Tuning a nanobody against a Cytophagales nucleotidyl transferase domain

The target is a polymerase nucleotidyl transferase domain-containing protein from Cytophagales, or possibly one domain of it.

Target sequence: MDGKQIKELLKANKEHLFVTYPLASLALFGSYAEGTEIEDSDVDILVEFKQPVGFEFIDLSIELENLLQKPVDLVTRQAIKPKLMPYITRQLYYV

Starting nanobody: QVQLVESGGGLVQAGGSLRLSCAASGSGFSVLVMGWYRQAPGKQRELVAAIDDDGIIKYGDFVKGRFTISRGNAKNTVYLQMNSLSVEDTAVYYCAAHVEDVLGDLAVYWGQGTQVTVSS

The site on the target is mostly helical, comprising Phe55, Phe57, Ile58, Asp59, Ser61, Ile62, Asn66, Gln78 and Ala79, with Thr76 on a strand and Val53 and Gly54 in a loop. The nanobody meets it with its three binding loops (CDRs) and part of its framework. Numbering is sequential along each chain, not an antibody scheme.

Each candidate makes one or more swaps in the parent, the best nanobody so far, and is compared with it. All structures and binding changes here are computed predictions, not observations.

Q: Might the Ala107Ser and Val108Leu candidate be expected to bind the target more poorly?

A: No; predicted binding is similar. In CDR3, Leu108 rests against the target's Phe57 and Ile58 as valine does. Ser107 gives up alanine's faint touch on target Phe57, and the binder's Leu106 also loses that ring. The parent stays.

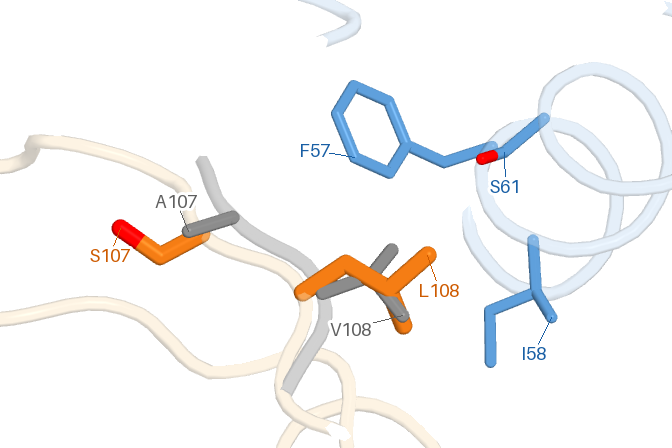
Val108Leu and Ala107Ser beside target Phe57, Ile58 and Ser61, with old side chains gray, new ones orange and target residues blue. Here and below, any dashes link polar atoms that lie close in one sampled model; the text follows the consensus of the predictions, so the two can differ.

Q: Would Lys58Arg with His98Asp be a gain or a loss for binding?

A: Neither, by prediction, so the parent stays. In CDR2, Arg58 preserves lysine's contact with target Phe55 and salt bridge to target Asp59. In CDR3, Asp98 still meets target Phe57 but loses histidine's packing and backbone hydrogen bond with target Gly54.

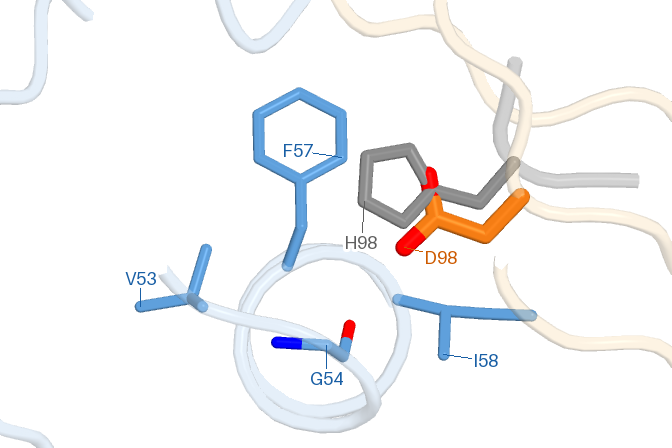
His98Asp beside target Val53, Gly54, Phe57 and Ile58.

Q: Is Glu100Val an improvement over the parent?

A: No, it is a predicted step backward and is dropped. Glu100 in CDR3 has no stable contact with the target, and the candidate cannot be placed reliably, so contacts do not explain the loss.

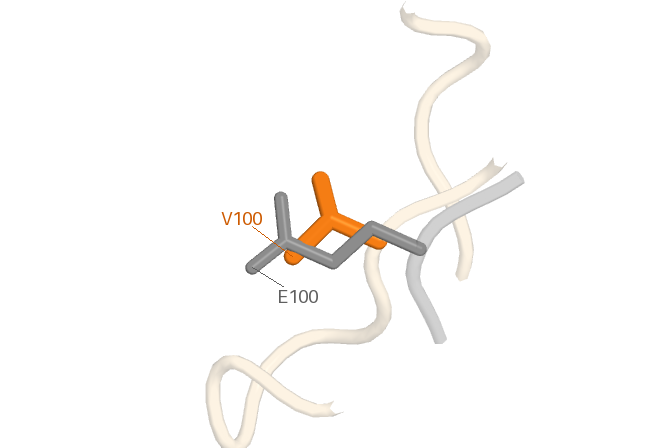
Glu100Val, with no target residue near enough to draw.

Q: What do Gly104Leu and Leu106Thr do to affinity?

A: Nothing meaningful; modelled affinity holds steady and the parent stays. In CDR3, the backbone hydrogen bond from Gly104 to target Gln78 and the packing of Leu106 against target Phe57 and Thr76 dwindle to glancing contacts. Why this costs so little is unclear.

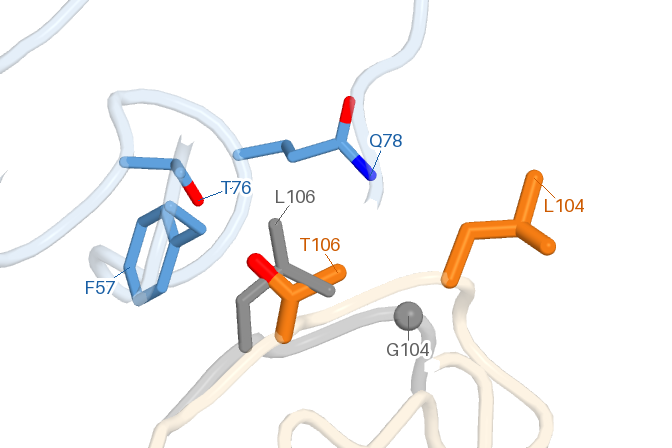
Leu106Thr and Gly104Leu beside target Phe57, Thr76 and Gln78.

Q: Might His98Leu be expected to weaken binding?

A: No; far better binding is predicted, and this becomes the parent. Leucine gives up the hydrogen bond to the backbone of target Gly54, but still lies against target Gly54 and Phe57 and now reaches Ile58 beside them. This greasy patch probably rewards a nonpolar fit more than a hydrogen bond.

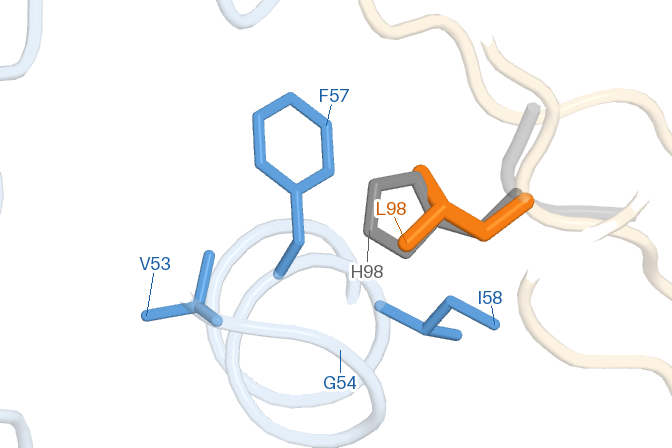
His98Leu beside target Val53, Gly54, Phe57 and Ile58.

Q: Would Leu98Asp with Val102Arg be a gain or a loss?

A: A large predicted loss, so both are dropped. Asp98 leaves target Gly54 and holds a charge against target Phe57 and Ile58, which is probably costly. Position 102 in CDR3 makes no lasting contact either way, though this pair cannot separate the two effects.

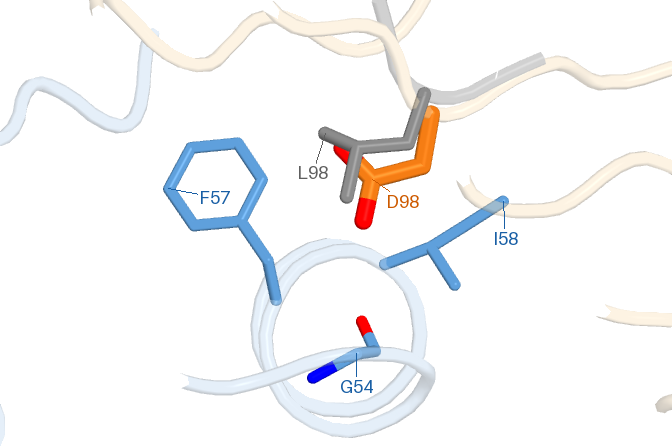
Leu98Asp beside target Gly54, Phe57 and Ile58.

Q: Is Ala50Tyr an improvement over the parent?

A: No, it is predicted to be a big step backward, and alanine stays. In CDR2, Tyr50 keeps the contact with target Phe55 and adds a hydrogen bond to target Asp59, but the binder's Lys58 loses its hold on both. The bulky ring may crowd a spot that suits a small side chain.

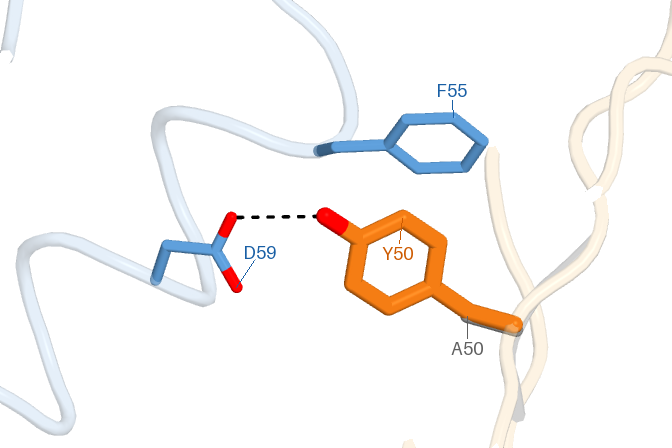
Ala50Tyr beside target Phe55 and Asp59.

Q: What does Leu98Tyr do to affinity?

A: It lowers predicted affinity, so leucine stays. Tyrosine covers the same target residues, Gly54, Phe57 and Ile58, but the binder's Leu106 comes off target Phe57. A larger, flatter side chain seems to fit less well.

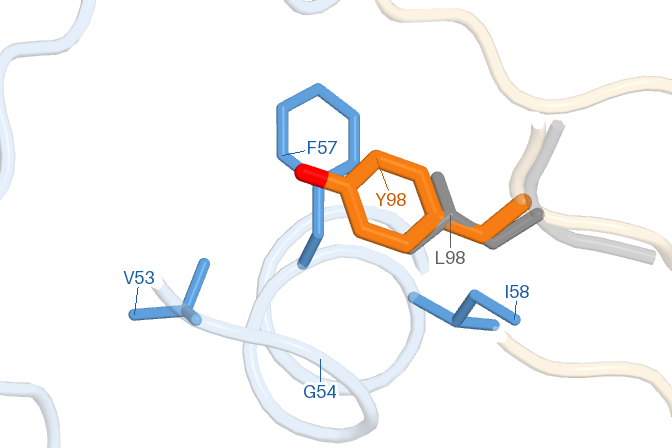
Leu98Tyr beside target Val53, Gly54, Phe57 and Ile58.

Q: Might Ala107Ser and Val108Leu, now alongside Leu98, be expected to weaken binding?

A: No; better binding is expected, and both join the parent. Position 107 has no steady contact before or after, and 108 still meets target Phe57 and Ile58. Perhaps Leu108 and Leu98 fill that surface better together, though neither new swap is tested alone. A neutral pair can become useful in another parent.

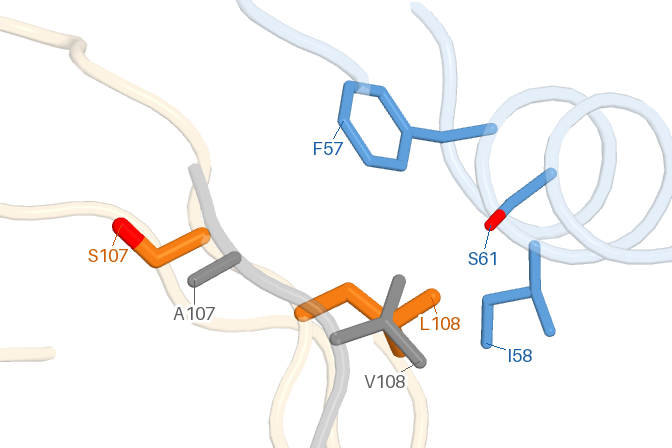
Val108Leu and Ala107Ser beside target Phe57, Ile58 and Ser61.

Q: Would Asp105Tyr be a gain or a loss?

A: Neither is predicted, and aspartate stays. Both residues lie against target Gln78 and Ala79, suggesting that this CDR3 position is tolerant of size and does not need its charge.

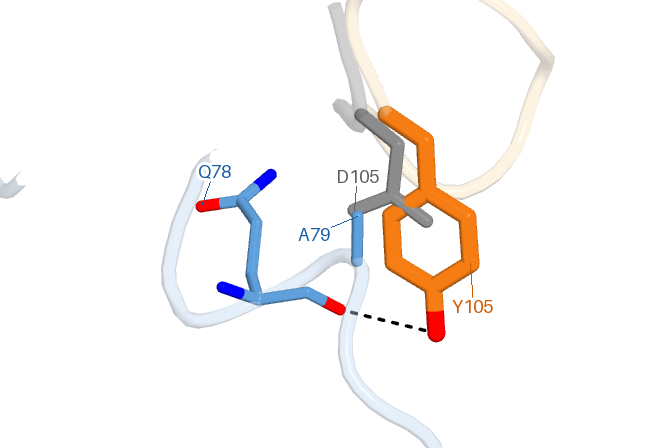
Asp105Tyr beside target Gln78 and Ala79.

Q: Is Leu98Asp with Leu106Glu an improvement over the parent?

A: No, computed binding is far worse, and the pair is dropped. Both leucines normally touch target Phe57, a surface unlikely to welcome two acids. The candidate has no trustworthy pose, so its contacts are unknown.

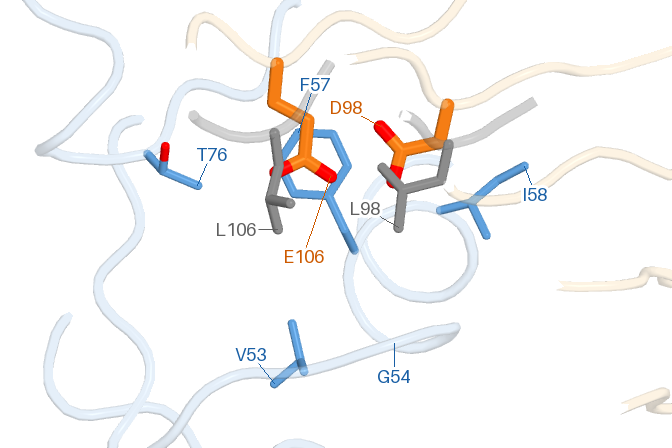
Leu98Asp and Leu106Glu with target Val53, Gly54, Phe57, Ile58 and Thr76.

Q: What does Leu103Ser do to affinity?

A: Predicted affinity holds steady, and the parent stays. Leu103 in CDR3 only grazes target Gln78, so there is probably little to lose when serine lets go.

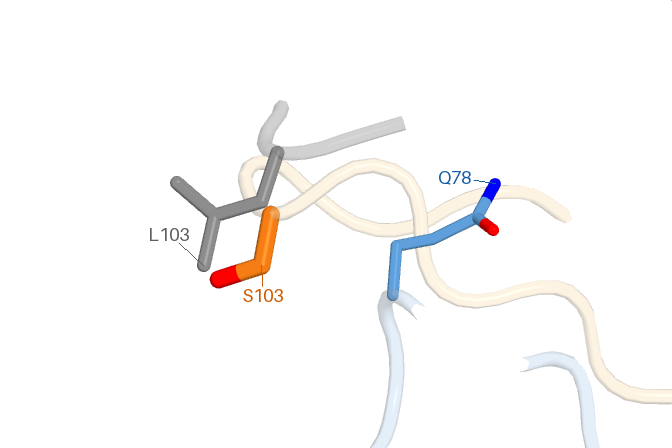
Leu103Ser near target Gln78.

Q: Might Leu98Asp alone be expected to weaken binding?

A: Yes, far poorer binding is expected, so leucine stays. Aspartate again loses target Gly54 while remaining against target Phe57 and Ile58. This swap is enough by itself for a large loss, probably because its charge sheds water without finding a partner.

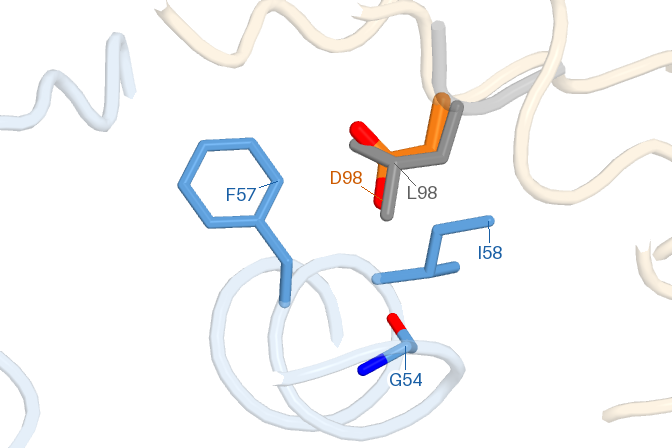
Leu98Asp beside target Gly54, Phe57 and Ile58.

Q: Would Leu106Ile be a gain or a loss?

A: Neither, as modelled, and the parent stays. Isoleucine matches leucine in size and nonpolar character, and leans on target Phe57 too.

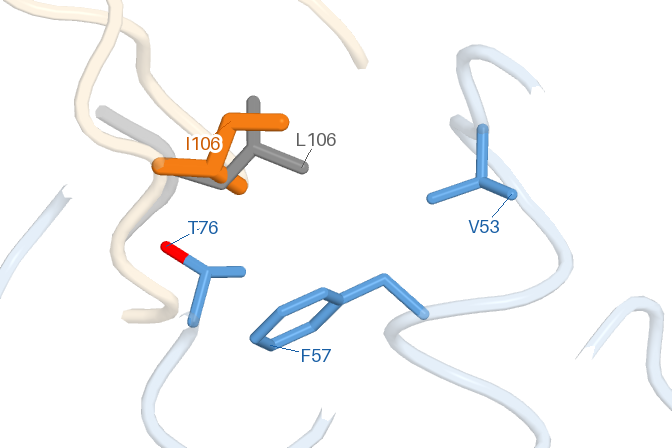
Leu106Ile beside target Val53, Phe57 and Thr76.

Q: Is Ile56Tyr an improvement over the parent?

A: No, it is predicted to be on par and is not kept. Either side chain at this CDR2 position sits against target Phe55, and an aromatic ring apparently adds nothing.

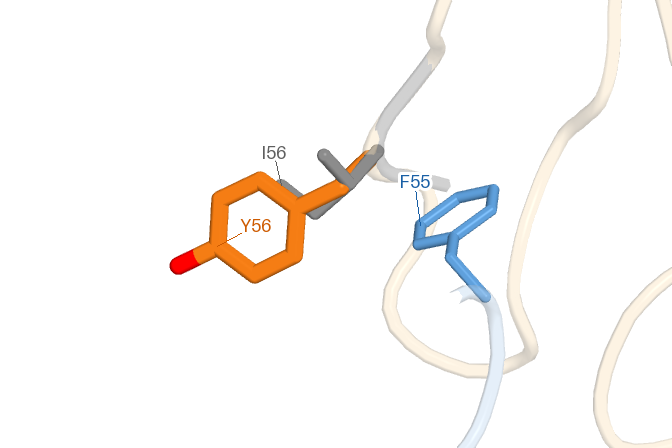
Ile56Tyr beside target Phe55.

Q: What does Leu103Pro do to affinity?

A: It raises predicted affinity and joins the parent. Proline, like leucine, only brushes target Gln78, but the binder's Gly104 gains a backbone hydrogen bond to target Thr76, and its Leu106 now rests on that threonine too. Proline restricts the backbone, which may settle CDR3 into a helpful shape.

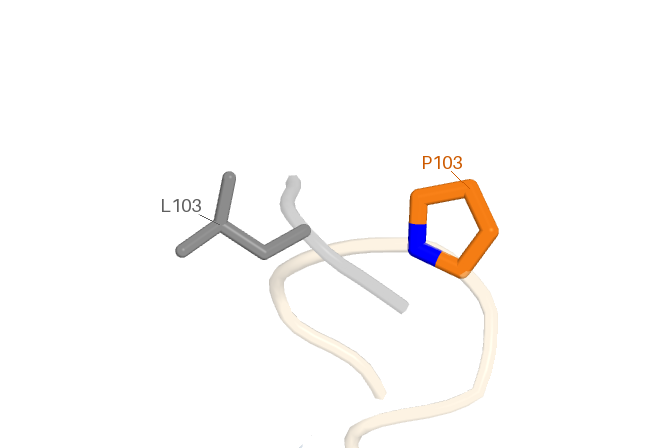
Leu103Pro, with the old binder laid onto the new pose and no target residue near enough to draw.

Q: Might Leu106His with Leu108Asp be expected to weaken binding?

A: Yes, much poorer binding is expected, and both are dropped. Each still touches target Phe57, but His106 loses target Thr76, and Asp108 trades target Ile58 for a hydrogen bond to target Ser61. Lost nonpolar packing probably outweighs that bond, though neither swap can be blamed alone.

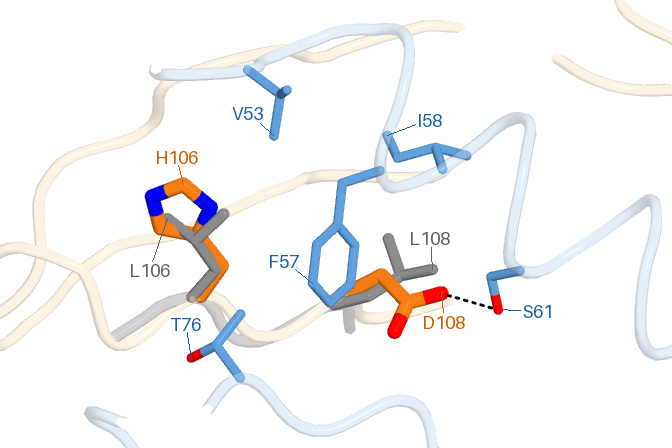
Leu108Asp and Leu106His beside target Val53, Phe57, Ile58, Ser61 and Thr76.

The best design overall carries His98Leu, Leu103Pro, Ala107Ser and Val108Leu. It is predicted to bind far better than the start, with a confidently modelled interface.

Final nanobody: QVQLVESGGGLVQAGGSLRLSCAASGSGFSVLVMGWYRQAPGKQRELVAAIDDDGIIKYGDFVKGRFTISRGNAKNTVYLQMNSLSVEDTAVYYCAALVEDVPGDLSLYWGQGTQVTVSS

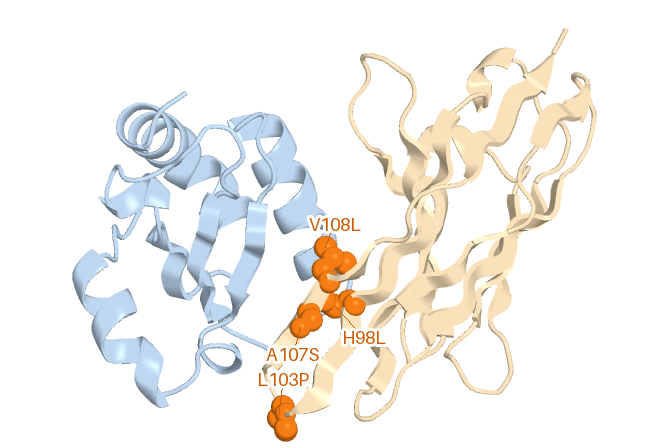
The final complex, with the target pale blue, the binder pale orange and side chains that differ from the start as orange spheres.

The predictions favor a binder that covers the target's Phe57 and Ile58 with aliphatic side chains. Leucine at binder position 98 is the clearest preference, supported by Leu108, tested together with Ser107. Position 106 accepts leucine or isoleucine, and even threonine when paired with Gly104Leu in the starting design. Proline is favored at 103, apparently for helping the loop reach target Thr76.

Around target Phe55, the binder's Val33, Ala50, Asp52, Ile56 and Lys58 form a second patch, where the predictions prefer small alanine at 50 but tolerate tyrosine at 56. The framework's Tyr37 and Trp110 cover target Ile58 and Ile62, and its Gln44 hydrogen-bonds to target Asn66, although no candidate varies these.

In the binder, the predictions argue against aspartate or tyrosine in place of Leu98, tyrosine at 50, valine in place of Glu100, and histidine at 106 combined with aspartate at 108. On this largely nonpolar site, they favor well-fitted packing over hydrogen bonds gained at its expense.